Mutating a nanobody against a DUF4188 protein

The target was a DUF4188 domain-containing protein from Bacillales, possibly just one domain of it. Its site was a largely hydrophobic surface built from helices, strands and loops.

Target sequence: MAAIHKGRYSAQIEGEFVVFIIGMRINWLWAIHKWLPVFNAMGPMIKELYQNPDTGFLGTEFMLNWRGVTLLQYWRSYDELEKYARGGLHLEAWKRFNTSIGSDGSVGIYHETYKAQSGSYETIYANMPKFGLAKVSSHVPSTGGMATSRRRMGGENEPAVETPQNP

Starting nanobody: EVQLVESGGGLVQPGGSLRLSCAASGSTFGIFLKAWYRQAPGKGRELVAGILVSGETFYADSVKGRFTISRDNAKNTLYLQMNSLRPEDTAVYYCAFIKIHEELIKAVLYWGQGTLVTVSS

Here is the predicted structure of the unmutated complex.
């Protein structure tokens, strides 16, 4: 059950972390027998991650789009992400993709990995449940020194429009 | 769960037309893809046509230009307009929906019970 937090909030996390974007694209819509197994490999891998908190996995968001899915994942460090990627269910899914599904171009897979730390990111959530980084870090009102995107990045300016108080 | 009920099958002469309907009920939130399959006697079930949540459609080569898939989201109904029917189109036609269970990160394929289409003189 998602609780909506009315007003404006921001999320911050101490130290470095990694944003890992991973997904699949259905290139051949008719080839359901090819892409359905790729989709259905994701659930078990995410379940394994939540059951093993020492991996460095912090949390994920699942996003369905027109031609596939994207998972937005937060990790404590790149080294921990890399260790996960080299074994377990991820390795098994990758092997299955290479041997039975991925050679004909019917399904695409991708990822992007970004290291982040203080000063290199900012967040804002208005009338949202905890989402993304806010699910795995602080969740504080966006006030005073944190009222603008530039301030949340470590810079200075003033809001172009006065920020309403939270309820 | 999703329940699917097909209708509109029957006996038709070659060159004729039929319109199949699939009424969906139950928990229809999260349907990603809707499709028609068919199964001829002694053969496996094969994809005929599909429509993605985006509205994008696709068809088997054997039916392109003759069959049209469409939907009415307000009525939770999927349609298959079948024109220029041929004896080889004779089959039981099945409606299928793929539902995404976001909390489980799982895609499940639901089937109807089928409706018979017979194309013969």
């Amino acid at each position: 059950m998602a609780a909506i937090h009315k007003g404006r909030y921001s999320a911050q996390i101490e130290g470095e972390f990694v944003v890992f974007i991973i997904g699949m694209r259905i290139n051949w819509l008719w080839a359901i027998h090819k892409w359905l197994p790729v989709f259905n490999a994701m659930g078990p891998m995410i379940k394994e991650l939540y059951q093993n908190p020492d991996t460095g996995f912090l949390g994920t968001e699942f996003m369905l789009n027109w031609r596939g899915v994207t998972l937005l994942q937060y990790w404590r460090s790149y080294d921990e992400l890399e260790k996960y990627a080299r074994g377990g269910l991820h390795l098994e899914a990758w092997k299955r993709f290479n041997t039975s599904i991925g050679s004909d171009g019917s399904v695409g897979i991708y990822h992007e990995t970004y290291k982040a730390q203080s000063g290199s990111y900012e967040t804002i959530y208005a009338n949202m449940p905890k989402f993304g980084l806010a699910k795995v870090s602080s969740h504080v009102p966006s006030t005073g020194g944190m009222a603008t995107s530039r301030r949340r990045m470590g810079g200075e300016n003033e809001p172009a429009v006065e920020t309403p108080q939270n309820p | 769960e999703v329940q699917l009920v097909e209708s509109g099958g029957g006996l038709v002469q070659p060159g004729g037309s039929l319109r199949l309907s699939c009424a969906a009920s139950g928990s229809t939130f999260g349907i990603f893809l809707k499709a028609w399959y068919r199964q001829a006697p002694g053969k496996g079930r094969e994809l005929v046509a599909g429509i993605l949540v985006s509205g994008e459609t696709f068809y088997a080569d054997s039916v392109k230009g003759r069959f049209t898939i469409s939907r009415d989201n307000a009525k939770n109904t999927l349609y298959l307009q079948m024109n220029s029917l041929r004896p080889e189109d004779t089959a039981v036609y099945y409606c299928a929906f793929i539902k995404i269970h976001e909390e489980l990160i799982k895609a499940v394929l639901y089937w109807g019970q089928g409706t018979l289409v017979t194309v013969s003189s």

Residues are numbered sequentially along each chain, not by an antibody scheme. All structures here were modelled, so read every effect on binding as a prediction, not a measurement.

The first mutant carried Leu33Gly in CDR1, where leucine had rested against the target's Ile32 and Trp35. Predicted affinity worsened sharply. The mutant could not be placed reliably on the target. Glycine probably left a hole between hydrophobic surfaces and may have loosened the loop.

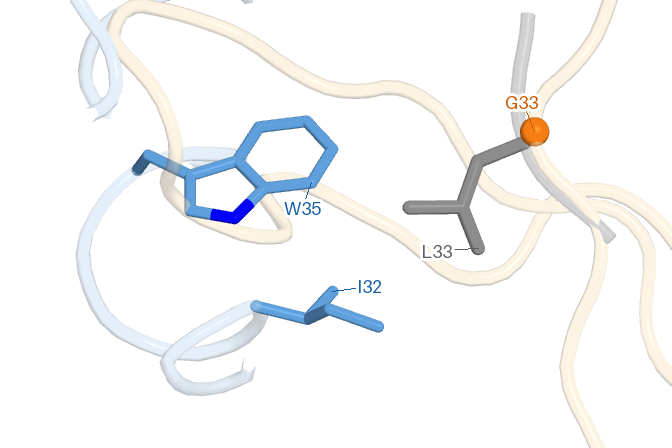
Leu33Gly overlaid on the earlier pose near target Ile32 and Trp35, with the old side chain gray, the new residue orange and the target blue. These views use one predicted model apiece and draw its polar contacts as dashes; some don't hold up in repeat predictions, and the text doesn't count them.

Next came Glu56Met/Ile98Val. Glu56 in CDR2 had no consistent partner, while Ile98 in CDR3 touched the target's Ile32 and Trp35. Modelled binding went up, and the pair became the running best. Met56 reached target Trp66, and Val98 kept only Ile32. The binder's Phe32 also gained Trp66, and its Tyr37 gained Ile32. Methionine plausibly suited a tryptophan ring better than charged glutamate, but neither mutation was tested alone.

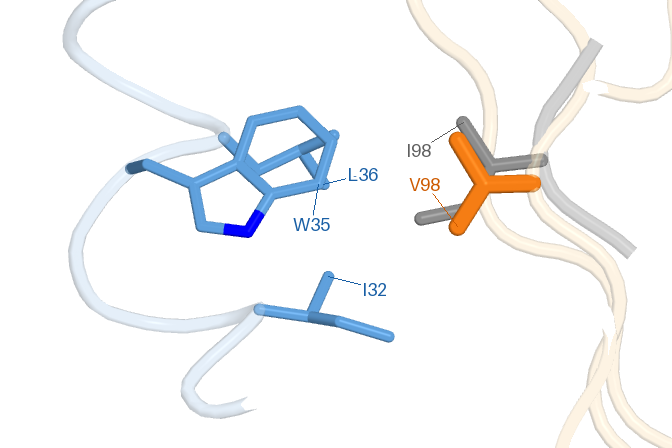
Ile98Val beside target Ile32, Trp35 and Leu36.

Ile100Val shortened a CDR3 side chain lying against the target's Phe39 and Leu64. The predicted interaction was essentially undisturbed, and the running best stood. Valine kept both partners, suggesting that the extra carbon was dispensable, although the binder's Tyr37 lost target Ile32.

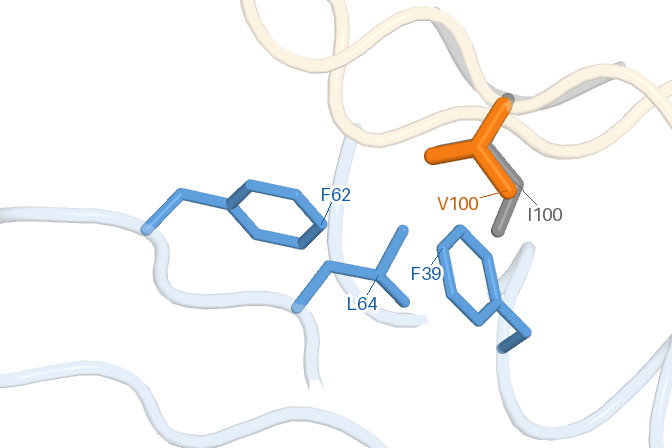
Ile100Val with target Phe39, Phe62 and Leu64.

Ile51Val altered a CDR2 residue with no regular target contact. With it in place, the binder was predicted to roughly match the running best, so isoleucine stayed. Valine only grazed target Trp30, probably too lightly to matter.

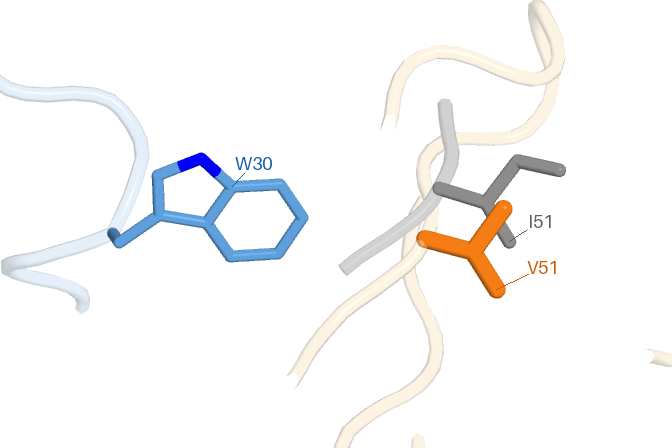
Ile51Val near target Trp30.

Ile105Leu reshaped a CDR3 side chain nestled among the target's Met42, Gly43, Ile46 and Phe62. Computed affinity was about maintained, and the mutation was not kept. Leucine lost Met42 but held the others, and the binder's Tyr37 lost target Ile32. In this background, similar size and hydrophobicity apparently sufficed.

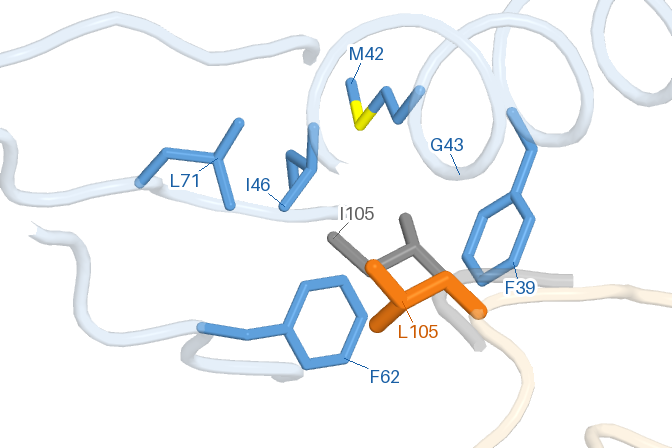
Ile105Leu among target Met42, Gly43, Ile46 and Phe62.

Leu33Glu/Phe58Tyr changed the binder's contacts with target Ile32 and Trp30, respectively. Predicted binding went down steeply, and the pair was discarded. No dependable binding arrangement emerged. Burying a charge among hydrophobic residues is costly, and the glycine mutant had already shown position 33 to be sensitive, but Tyr58 may have contributed.

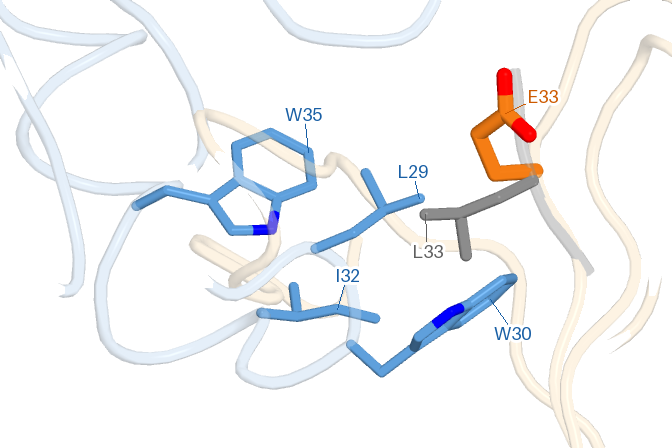
Leu33Glu overlaid on the earlier pose near target Leu29, Trp30, Ile32 and Trp35.

Glu102Gln removed the charge from a CDR3 residue touching target Phe62. The modelled interaction was left much as before, as was the running best. Glutamine touched Phe62 and also Leu64, while the binder's Tyr37 lost target Ile32. The charge seemed unimportant, perhaps because the side chain's carbon stem made the contact.

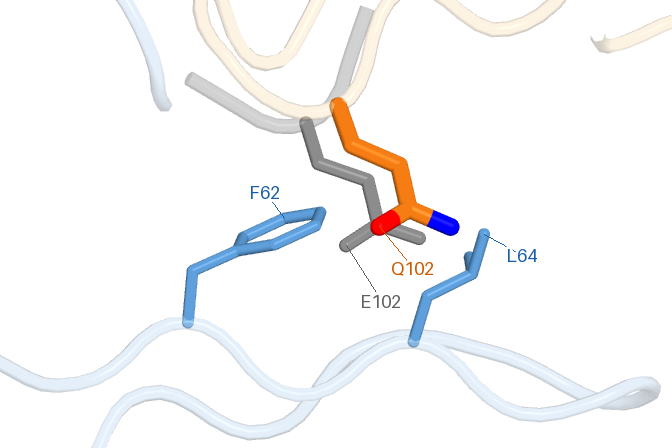
Glu102Gln beside target Phe62 and Leu64.

Val53Tyr enlarged a CDR2 residue that had no stable contact with the target. With tyrosine in place, the binder was predicted to outperform the running best, and replaced it. Tyr53 lay against target Trp66 and hydrogen-bonded to its backbone, while the binder's Phe32 gained target Ile26. The longer aromatic side chain probably bridged a gap that valine could not.

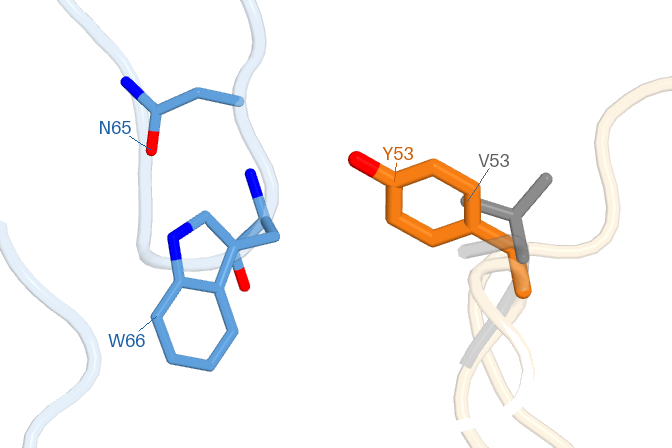
Val53Tyr beside target Asn65 and Trp66.

Ile105Leu was then tried in this new background, where isoleucine still met the target's Met42, Gly43, Ile46 and Phe62. Predicted affinity worsened, so isoleucine remained. Leucine traded Met42 for Leu71. Elsewhere, the binder's Tyr37 lost a hydrogen bond to the backbone of target Trp30, Leu109 lost target Ile32, and target Leu29 switched partners from Phe32 to Phe58. Losing Met42 had been harmless earlier, so the cost may have come from this wider shift.

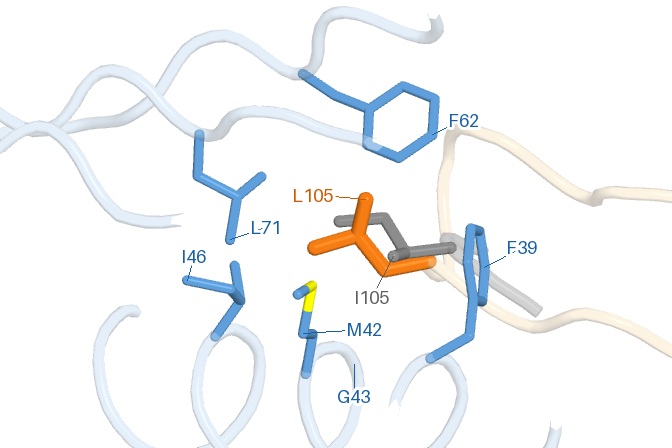
Ile105Leu with target Met42, Ile46, Phe62 and Leu71.

Ile51Met/Leu52Thr changed neighbors in CDR2. Ile51 skimmed target Trp30, and Leu52 leaned on target Leu29 and Trp66. Computed binding stayed about level, and the pair was not adopted. Met51 still skimmed Trp30, while Thr52 only brushed Leu29 and Trp30. The binder's Tyr37 and Tyr53 lost their hydrogen bonds to the target backbone, and Leu109 lost target Ile32. The contacts did not explain why this cost so little.

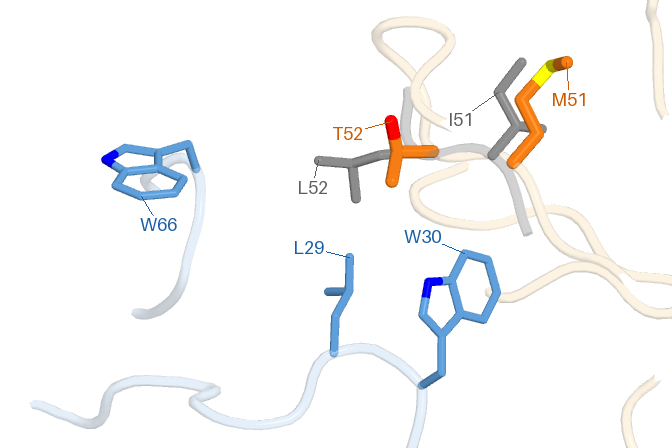
Leu52Thr and Ile51Met near target Leu29, Trp30 and Trp66.

Phe58Pro/Ile105Leu replaced the ring touching target Trp30 and the isoleucine in the hollow by target Met42 and Phe62. Due to the pair, the predicted interaction was undermined, and both were dropped. Pro58 touched Leu29 instead, and Leu105 lacked Met42. The binder's Tyr53 gained hydrogen bonds to the backbone of target Leu64 and Asn65, but its Phe32 and Val98 lost hydrophobic contacts. Ile105Leu alone had already fared worse in this background, so proline's share was unclear.

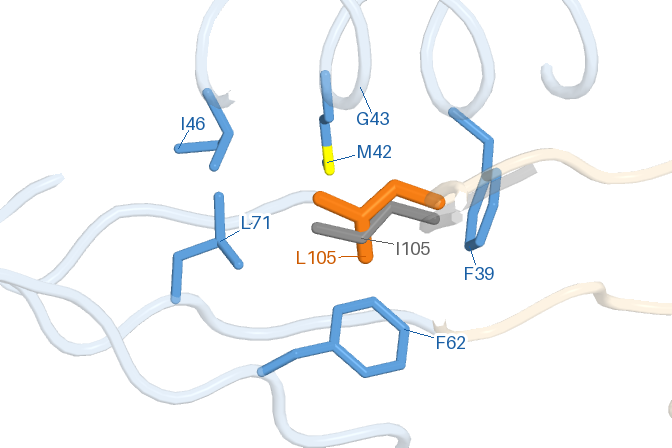
Ile105Leu amid target Gly43, Ile46 and Phe62.

In Gly50Ser/Leu109Gln, the original CDR2 glycine had grazed target Trp30, and the CDR3 leucine had covered target Ile32. This binder was predicted to fall far short of the running best. Ser50 found no lasting partner, and Gln109 scarcely reached Ile32. The binder's Phe32 lost target Leu29 and Trp66, and Tyr37 lost its hydrogen bond. Either a polar group over Ile32 or crowding at position 50 could have been responsible.

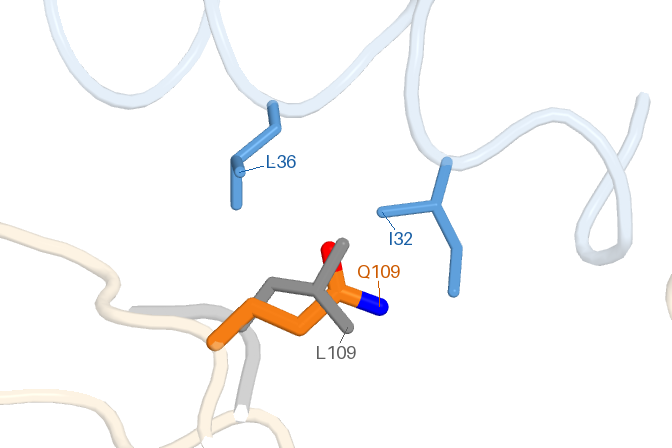
Leu109Gln near target Ile32 and Leu36.

Ala107Asn enlarged a CDR3 residue that sat against target Phe39 and hydrogen-bonded through its backbone to target Asn40. Modelled affinity worsened greatly, and alanine was retained. The mutant had no trustworthy docked position. A backbone bond requires close approach, which a larger, polar side chain beside Phe39 probably obstructed.

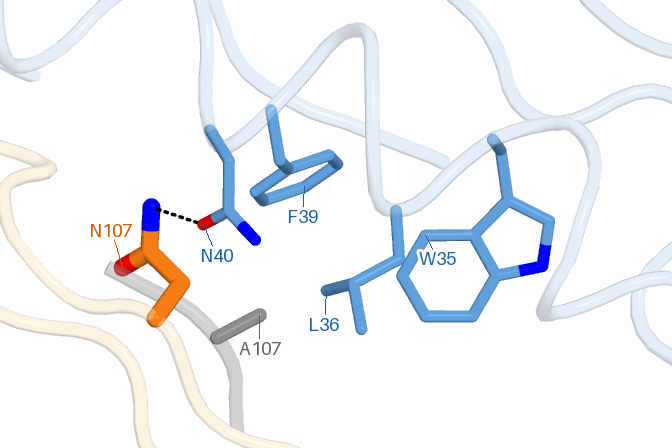
Ala107Asn with target Trp35, Leu36, Phe39 and Asn40.

Ile105Gly removed the side chain that met the target's Met42, Gly43, Ile46 and Phe62. Predicted binding dropped a long way, leaving the running best unchanged. Glycine lost all of those partners and merely brushed Phe39 and Asn40, while the binder's Phe32 and Tyr37 also lost contacts. Emptying the hollow likely removed an anchor.

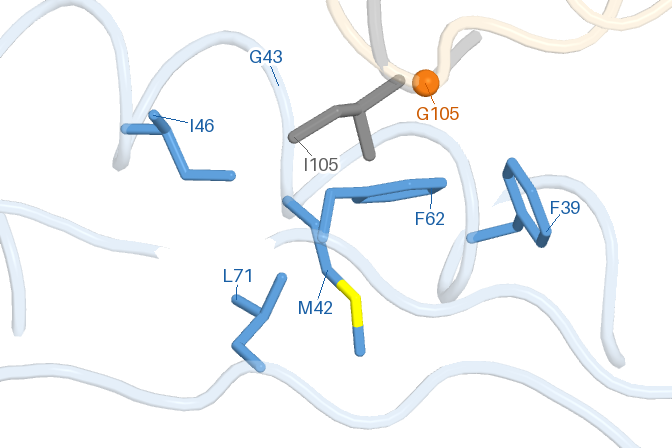
Ile105Gly among target Phe39, Met42, Ile46 and Phe62.

Ile105Trp put a much larger side chain in place of the same isoleucine. The computed interaction was undermined, though less than with glycine, and the mutant was set aside. Tryptophan lost target Met42 but added Thr60 and Leu71. The binder's Tyr37 lost its hydrogen bond, and Leu52 lost target Trp66. The bulky ring may have nudged the whole binder out of its preferred position.

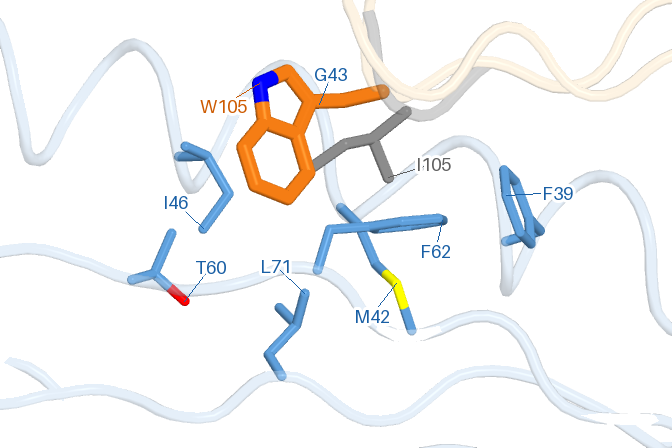
Ile105Trp with target Ile46, Thr60, Phe62 and Leu71.

Leu109Arg put a charge on the residue covering target Ile32. With it in place, the binder was predicted to underperform the running best by a wide margin. Arginine made only glancing contact with the target's Ile32, His33 and Leu36, and the binder's Phe32 lost target Ile26, Leu29 and Trp35. Consistent with the glutamine mutant, this spot appeared to prefer a hydrophobic side chain.

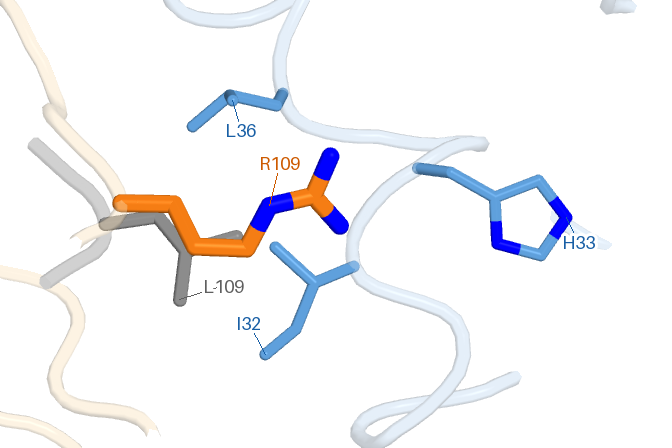
Leu109Arg near target Ile32, His33 and Leu36.

Ser54Thr added a methyl group to a CDR2 residue that had no persistent target contact in the running best. Predicted affinity improved, and the mutation was kept. Threonine made no persistent contact either, so the contacts did not explain the gain. It may have steadied the loop carrying Tyr53 and Met56.

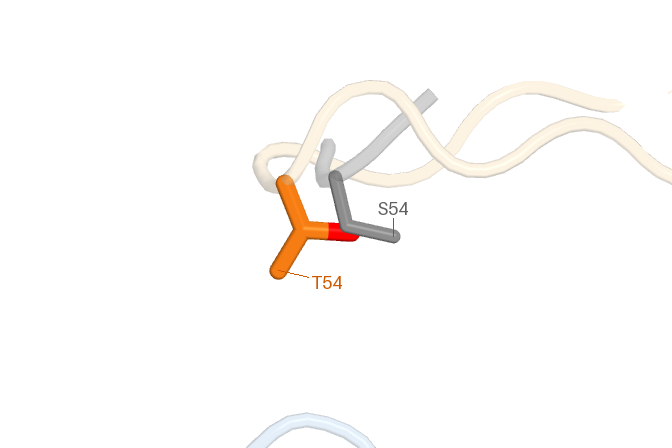
Ser54Thr, with no target residue close enough to be drawn.

That mutant was the best overall. It carried Val53Tyr/Ser54Thr/Glu56Met/Ile98Val, had a confidently modelled interface, and was predicted to bind far better than the starting nanobody.

Final nanobody: EVQLVESGGGLVQPGGSLRLSCAASGSTFGIFLKAWYRQAPGKGRELVAGILYTGMTFYADSVKGRFTISRDNAKNTLYLQMNSLRPEDTAVYYCAFVKIHEELIKAVLYWGQGTLVTVSS

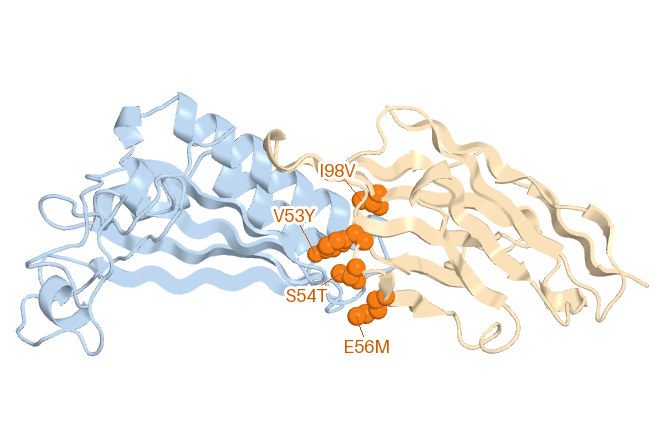
The final complex, with the target pale blue, the binder pale orange and the side chains that differ from the start as orange spheres.

For this target, the predictions favored hydrophobic side chains of well-matched size. In CDR3, that meant isoleucine at 105 for the hollow lined by the target's Met42, Gly43, Ile46 and Phe62, a small alanine at 107 beside target Phe39 and Asn40, and leucine at 109 over target Ile32. Binder position 100 accepted isoleucine or valine, and 102 accepted glutamate or glutamine.

Around the target's Trp66, the predictions favored aromatic and nonpolar cover from the binder's Tyr53 and Met56, alongside Phe32 and Leu52, with threonine nearby at 54. Target Trp30 was enclosed by the binder's Leu33, Ala35, Leu47 and Phe58, with Tyr37 hydrogen-bonding to its backbone, though of these only Leu33 was tested alone. The changes to avoid, by these predictions, were glycine at 33 or 105, extra bulk at 105 or 107, and charged or polar side chains facing target Ile32.